# Designing a minibinder for a bacterial HTH arsR-type domain-containing protein

Target sequence: MNYEKLALILKALADSKRLKIVDILSCGTMCACDILEHFDFTQPTLSHHMKVLEKAGIVCVTKNGLWHYYALTETFVEEFNGSMQQLFSSESSCICHETSQCSPKGKTEANANG

Starting binder: GRDERILRLVRELIEQVKIIKKNPKPENYRRFISIFEEAGRALGSDDPEKVFYELHDFLRKRGLKEEARELREASEVYVEYKKNQ

Predicted starting complex, target first:
């Protein structure tokens, strides 16, 4: 697990406008001009958000003629989902790895009440 | 005012693209470039990419979606002209 890279990704996603951009791009590659139709800001502000997302490896940019086109990085969704699963399911057994139970089959009266 | 001048220039630019499509003579491209350069002066920029984005933002803010779409064709004409210089 690369915690430094994951933190960079989470910081880049911790903005409502950037989350909306990622949602829009889940439908496929889009021109900057089409993305802008979903927002009140202009191209320089979009460019800033895209630089943040690009530096985190979330989006890639290509230029066709004079226009910028953005897409989610092809491997990002699978790599990010895998990292999140590893973070939450990769329960640390380093303290109690012999007998500790983190599964629901564990039986304790305290767990039954809350 | 300034906004009326920019609106007129972008509409002239779009119309000039239609003329070029029917008759791609060098003088029609030179007229296109002349209109584009005047639009850039009105916007205070000589960067073609920035000019096209600013014209697009200008049209979008006014709800002129068809003209905003037609700017992509205008940018293709610009790129084609520069290839032939």
């Amino acid at each position: 697990m690369n915690y430094e890279k994951l933190a960079l990704i989470l910081k880049a996603l911790a903005d409502s406008k950037r989350l909306k951009i990622v949602d829009i791009l889940s439908c496929g590659t889009m021109c900057a001009c089409d993305i802008l139709e979903h927002f009140d800001f202009t191209q320089p502000t979009l460019s800033h958000h895209m630089k943040v997302l690009e530096k985190a490896g979330i989006v890639c940019v290509t230029k066709n003629g004079l226009w910028h086109y953005y897409a989610l990085t092809e491997t990002f969704v699978e790599e990010f989902n895998g990292s999140m699963q590893q973070l939450f399911s990769s329960e640390s057994s380093c303290i109690c790895h012999e007998t500790s139970q983190c599964s629901p089959k564990g039986k304790t009266e305290a767990n039954a009440n809350g | 005012g300034r906004d009326e001048r920019i609106l007129r220039l972008v509409r002239e630019l779009i119309e000039q693209v239609k003329i070029i499509k029917k008759n791609p003579k060098p003088e029609n491209y030179r007229r296109f470039i002349s209109i584009f350069e005047e639009a850039g002066r009105a916007l205070g920029s000589d960067d073609p990419e920035k000019v096209f984005y600013e014209l697009h933002d200008f049209l979008r803010k006014r709800g002129l979606k068809e003209e905003a779409r037609e700017l992509r064709e205008a940018s293709e004409v610009y790129v084609e002209y520069k290839k032939n210089q």

Every structure and binding effect described here is predicted by computation, not measured.

## 1. E49Y and F52L

The starting binder is the first baseline. In its third helix, E49 pairs with target K63 and hydrogen-bonds to H68, while F52 rests against target L66 and W67. What do E49Y and F52L do together?

Result: Predicted affinity decreases sharply, and no reliable complex emerges. Either change could be responsible.

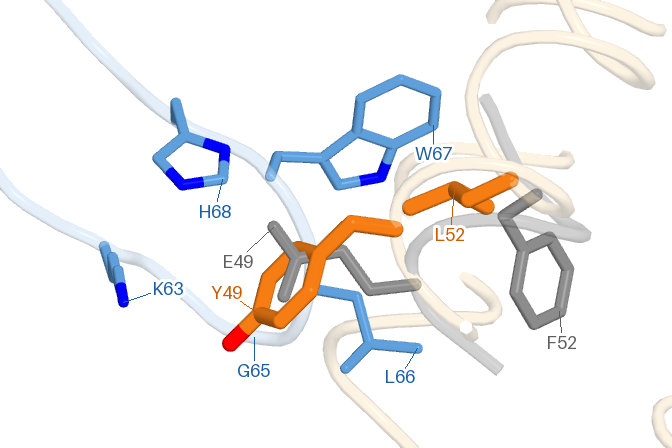
E49Y and F52L near target K63, L66, W67 and H68, with old side chains gray, new ones orange and target residues blue. The close-ups each come from a single predicted structure, whose polar contacts are dashed; some don't hold up in repeat predictions, and the text doesn't count them.

## 2. Y78D and V79L

In the binder's fourth helix, Y78 touches target L66, and V79 touches G65 and L66. How does a candidate with Y78D and V79L fare?

Result: It scores far below the baseline, with no dependable placement. A charge beside the target's leucine may be costly, but the two changes are not separated here.

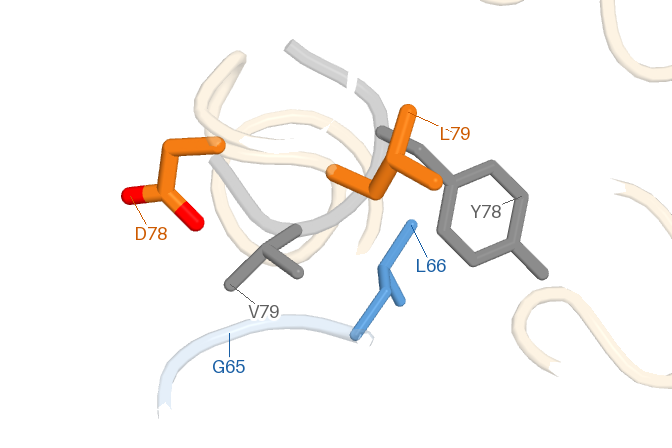
Y78D and V79L beside target G65 and L66.

## 3. E49S

What happens when E49S replaces the glutamate that meets target K63 and H68?

Result: The change is predicted to strengthen binding and enters the baseline. Serine lies against target L66 and hydrogen-bonds to its backbone. A short polar group apparently suits this loop better than a long, flexible one, even at the cost of a salt bridge.

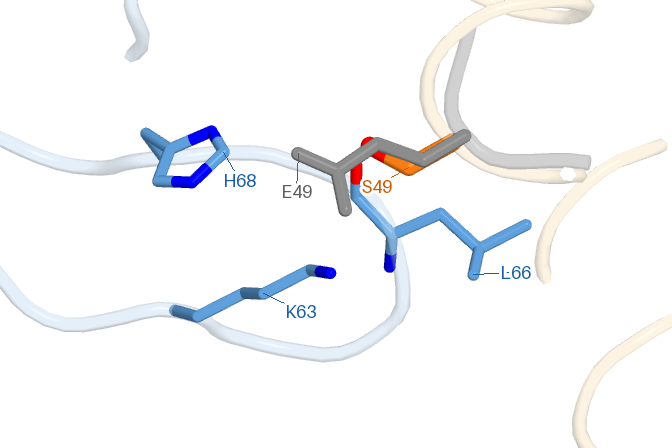
E49S with target K63, L66 and H68.

## 4. H56F

Binder H56, in the third helix, leans on target C33. What is the effect of H56F?

Result: Predicted affinity increases, and F56 is carried forward. It keeps C33 and also reaches target L36, suggesting that a larger, nonpolar ring covers this hydrophobic patch better.

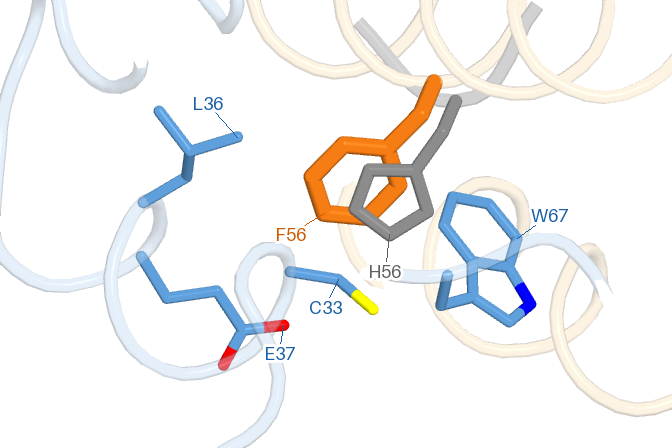
H56F near target C33, L36, E37 and W67.

## 5. E70A and N84Q

Neither E70 nor N84, in the binder's fourth helix, touches the target consistently. Do E70A and N84Q matter?

Result: The predicted effect is neutral, and the baseline stands. The new side chains also make no lasting target contact, which probably explains it.

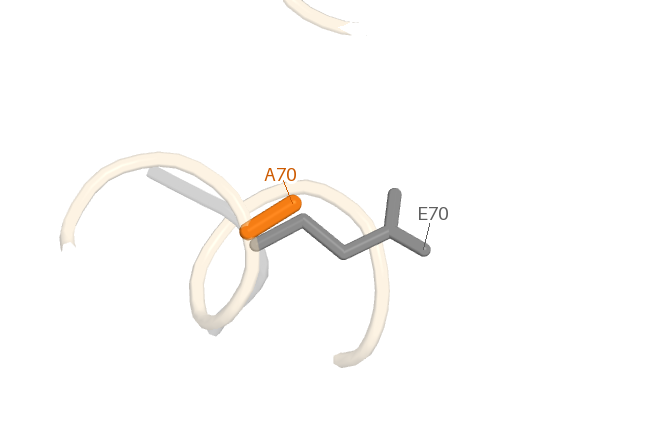
E70A, with no target residue close enough to draw.

## 6. S75A

Binder S75, in the fourth helix, touches target W67 and hydrogen-bonds to it. What follows from removing its hydroxyl with S75A?

Result: The candidate scores about level with the baseline and is not kept. Alanine still touches W67, so the hydrogen bond seems dispensable. Contacts from binder P48 to target L66 and binder R72 to target C31 also disappear, at no evident cost.

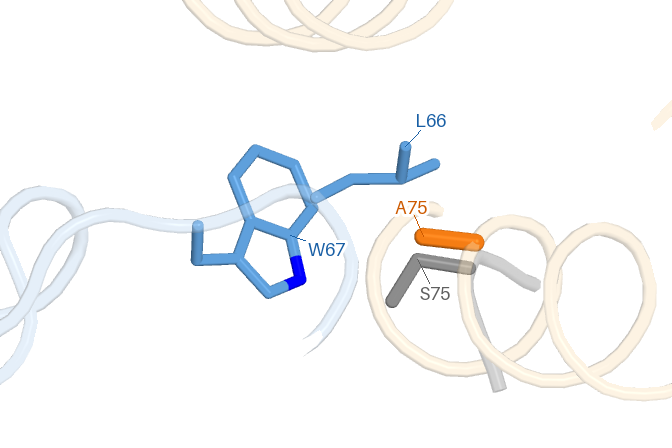
S75A beside target L66 and W67.

## 7. R72S

From the fourth helix, binder R72 lies along target C31 and C33 and forms a salt bridge with D34. How does R72S compare?

Result: It is predicted to bind far more weakly, and its position on the target is uncertain. Serine presumably lacks both the reach and the charge for these contacts.

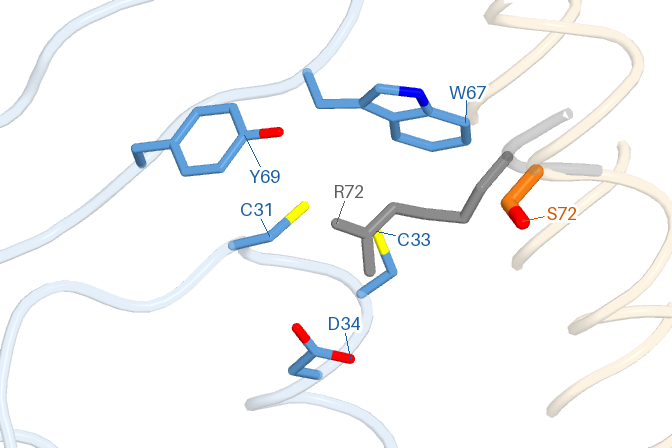
R72S laid onto the earlier design's pose, with target C31, C33 and D34.

## 8. F56L

Binder F56 covers target C33 and L36. What does the aliphatic side chain of F56L do here?

Result: The predicted effect is strongly negative. Leucine retains C33 but loses L36. Being hydrophobic is apparently not enough: like histidine, leucine seems too short to span the patch.

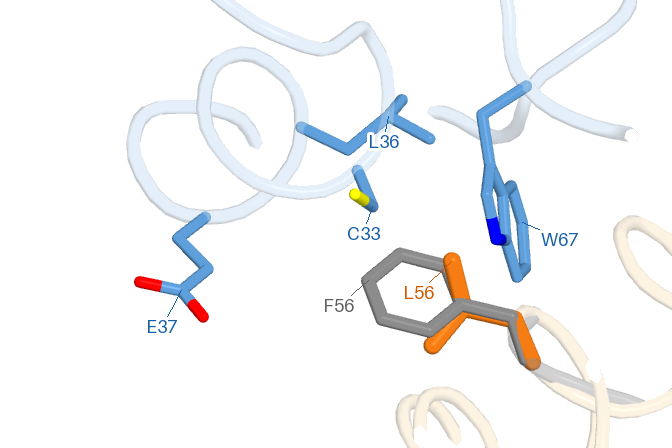
F56L near target C33, L36, E37 and W67.

## 9. R72Y

What if R72Y puts an aromatic ring where the binder's arginine meets target C31, C33 and D34?

Result: The candidate scores below the baseline. Tyrosine gives up those partners, instead resting on target W67 and hydrogen-bonding to Y69. These contacts may explain why it fares better than serine, but they do not seem to replace the salt bridge.

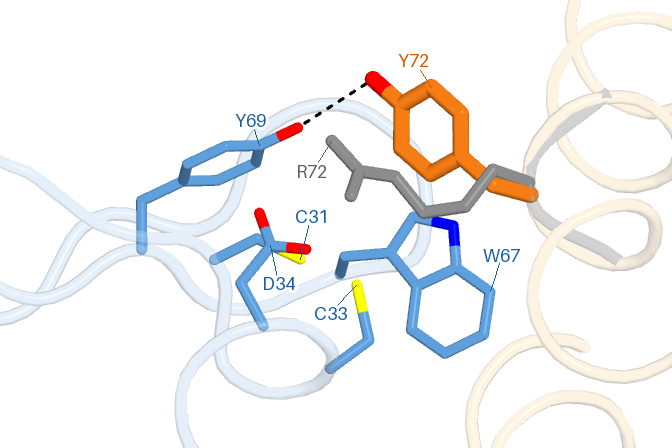
R72Y among target C31, C33, D34, W67 and Y69.

## 10. K61R

Binder K61, in the third helix, only grazes target T42. Does K61R make a difference?

Result: Predicted affinity is essentially unchanged, so lysine stays. Arginine settles against T42, but exchanging one long, positive side chain for another seems to add little.

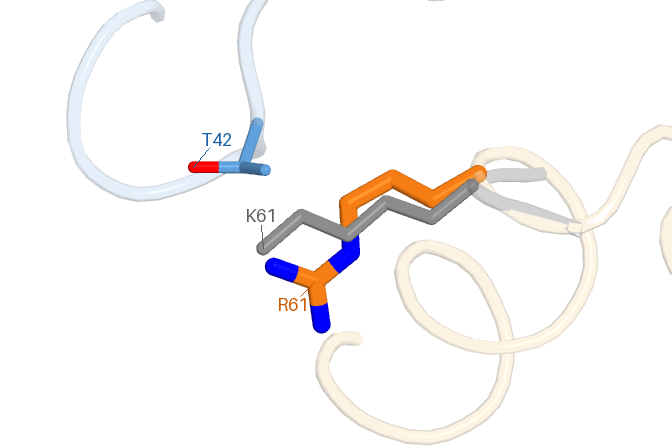
K61R beside target T42.

## 11. F52Y

Binder F52 sits against target L66 and W67. How does the added hydroxyl of F52Y affect the design?

Result: The change is predicted to weaken binding. Tyrosine keeps both partners, and binder F56 gains contact with W67, so the contacts do not explain the decline. A hydroxyl may be unwelcome in these nonpolar surroundings.

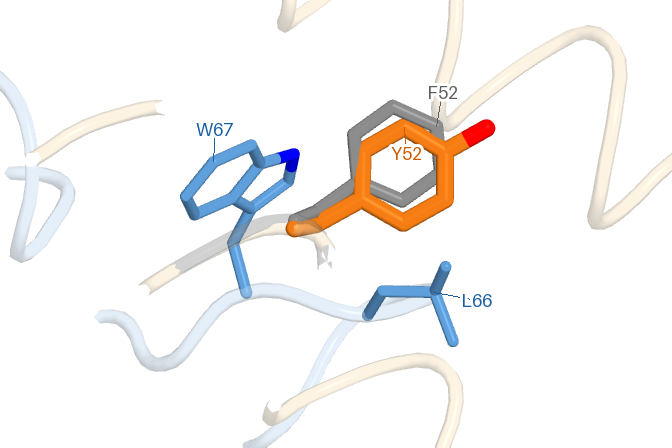
F52Y against target L66 and W67.

## 12. L71H and R72Q

Binder L71 just brushes target W67, while its neighbor R72 engages C31, C33 and D34. What comes of combining L71H and R72Q?

Result: Predicted affinity decreases steeply, with no trustworthy binding arrangement. Glutamine's lack of charge fits the earlier losses at position 72, although L71H may contribute too.

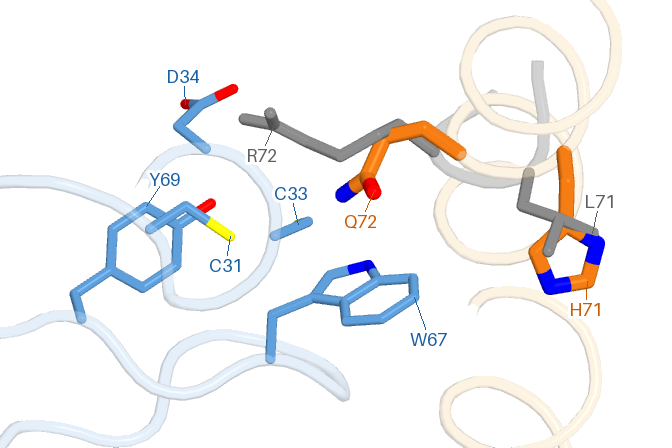
L71H and R72Q laid onto the earlier design's pose, with target C31, C33, D34 and W67.

## 13. Y53F

In the third helix, binder Y53 nestles among target A32, Q43 and W67 and hydrogen-bonds to H68, including its backbone. What does Y53F do?

Result: The candidate scores far below the baseline and cannot be placed with confidence. Only the hydroxyl is removed, which points to the bonds with H68 as an anchor.

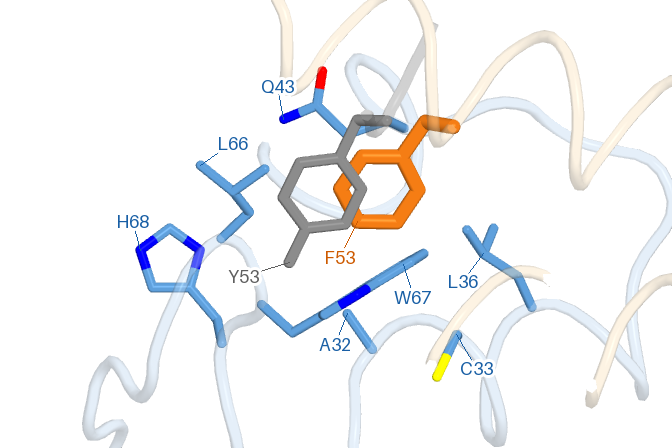
Y53F among target A32, Q43, W67 and H68.

## 14. Y78D

Binder Y78 lies on target L66. How does Y78D fare with V79 left in place?

Result: The predicted effect is again strongly negative, without a reliable complex. Y78D is thus enough for a large loss, probably because a short, charged side chain makes poor cover for leucine.

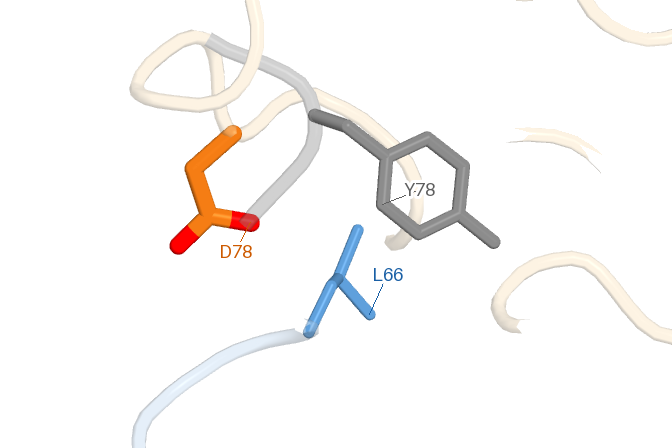
Y78D laid onto the earlier design's pose, beside target L66.

## 15. D57T

Binder D57, in the third helix, touches target T42 and Q43 and hydrogen-bonds to the Q43 backbone. What happens with D57T?

Result: The change is predicted to weaken binding greatly. Threonine holds no lasting target contact, and binder R60 loses its bond to the target F41 backbone while gaining contact with E37. Aspartate's carboxylate probably suits the backbone at the start of the target's helix, and may also help position R60.

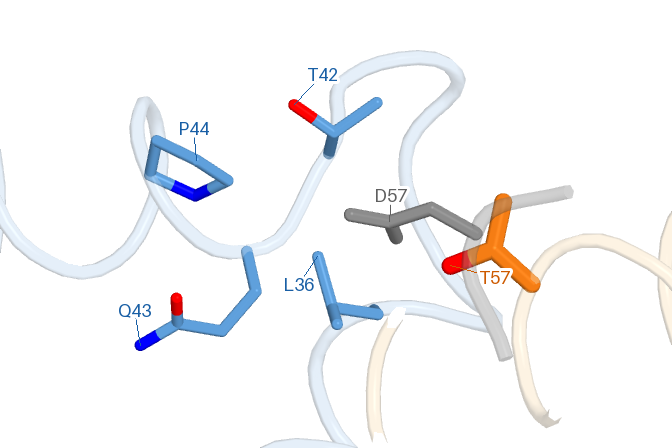
D57T near target T42, Q43 and P44.

## 16. Y53M

What if Y53M places a flexible chain where the binder's tyrosine meets target A32, Q43, W67 and H68?

Result: This candidate is predicted to bind much more weakly, and its placement is unresolved. Like phenylalanine, methionine has no hydroxyl to offer H68, and it gives up the ring as well.

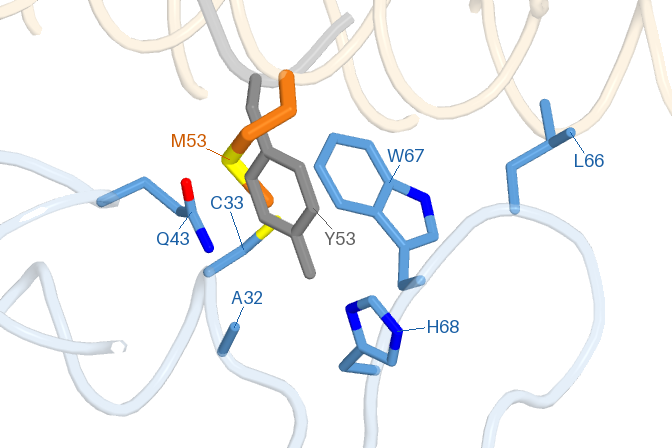
Y53M among target A32, Q43, W67 and H68.

## 17. K61L and N84Q

Binder K61 makes only glancing contact with target T42, and binder N84 has no regular partner. How do K61L and N84Q perform together?

Result: The candidate is predicted to bind more tightly and becomes the baseline, with both changes. L61 rests against target D40, binder R60 gains contact with E37, and Q84 still has no steady partner. Leucine's packing is the likelier cause, but neither change is tested alone.

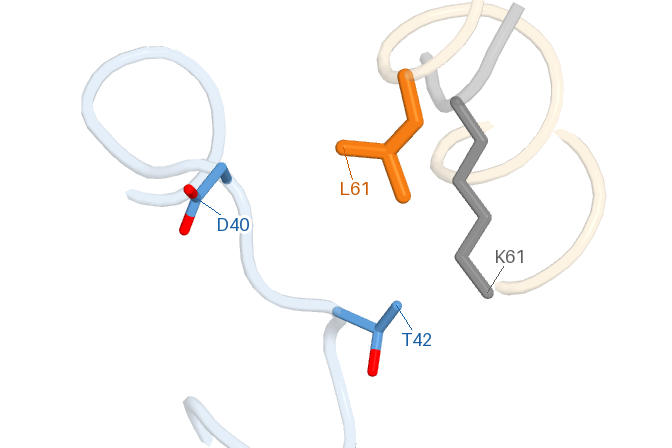
K61L near target D40 and T42.

## 18. S49L and D57Y

Binder S49 and D57 hydrogen-bond to the target backbone at L66 and Q43, respectively. What do the bulkier side chains of S49L and D57Y bring?

Result: Predicted affinity decreases drastically, and no convincing complex forms. Lost backbone bonds or crowding could be responsible, at either position or both.

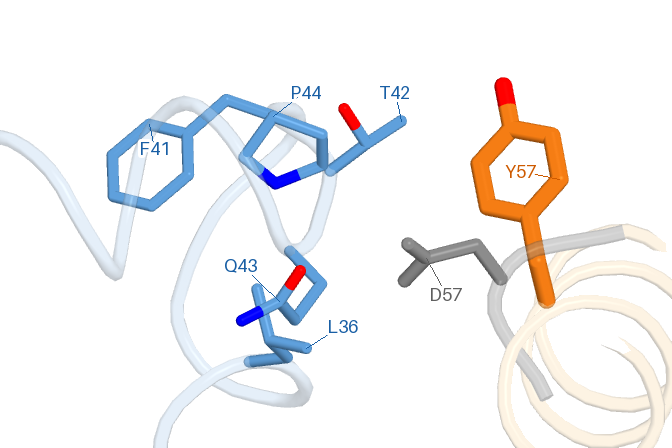
D57Y near target T42, Q43 and P44.

## 19. F56W and R60H

Binder F56 covers target C33 and L36. One turn along, R60 touches target L36 and E37 and hydrogen-bonds to the backbone of L36, F39 and F41. What is the outcome of F56W with R60H?

Result: The pair scores below the baseline. Tryptophan adds contacts with target E37 and W67, histidine keeps only the F39 bond, and binder L61 shifts from target D40 to T42. The lost arginine bonds may outweigh the extra packing, though neither change is isolated.

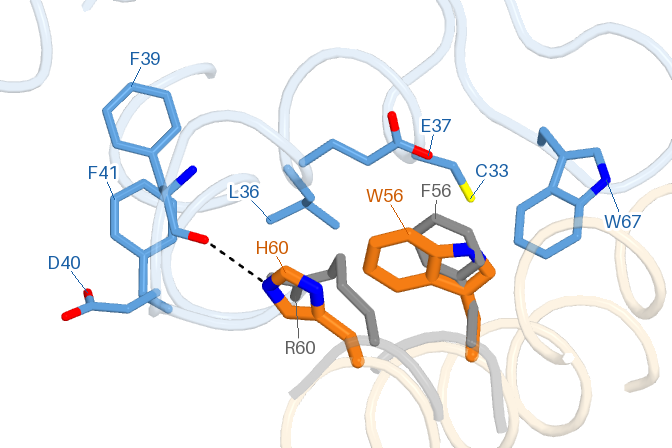
F56W and R60H near target C33, L36, E37, F39, F41 and W67.

## What this target wants from a binder

The best design is candidate 17, carrying E49S, H56F, K61L and N84Q. It is predicted to bind far more tightly than the starting binder, with a confidently modelled interface.

Final binder: GRDERILRLVRELIEQVKIIKKNPKPENYRRFISIFEEAGRALGSDDPSKVFYELFDFLRLRGLKEEARELREASEVYVEYKKQQ

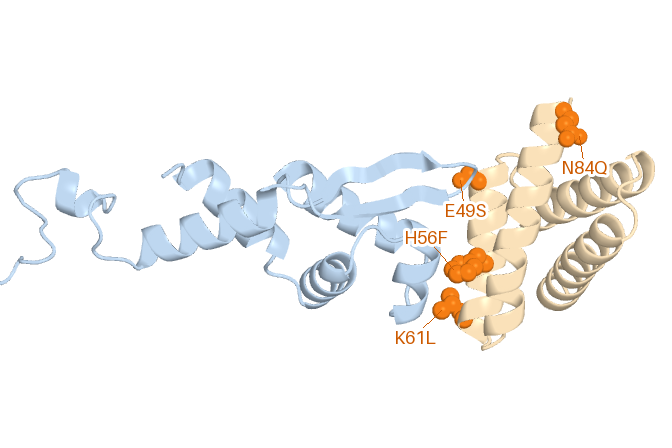
The whole final complex, with the target pale blue, the binder pale orange and side chains that differ from the start as orange spheres.

The binder's third and fourth helices carry the interface. The predictions favor aromatic cover for the target's hydrophobic patches: phenylalanine at binder position 52 against L66 and W67, phenylalanine at 56 across C33 and L36, and tyrosine at 78 on L66.

They also favor well-placed polar groups: binder S49 at the target's L66 backbone, Y53 at H68, D57 at the Q43 backbone and R72 at D34. Binder R60, bonded to the backbone of target L36, F39 and F41, and L61, against D40, look useful too, though that evidence comes from paired changes. Binder position 75 accepts serine or alanine, and positions 70 and 84 appear tolerant.

The predictions argue against adding a hydroxyl at binder position 52 or removing it at 53, and against leucine at 56, threonine at 57, aspartate at 78 or giving up the arginine at 72.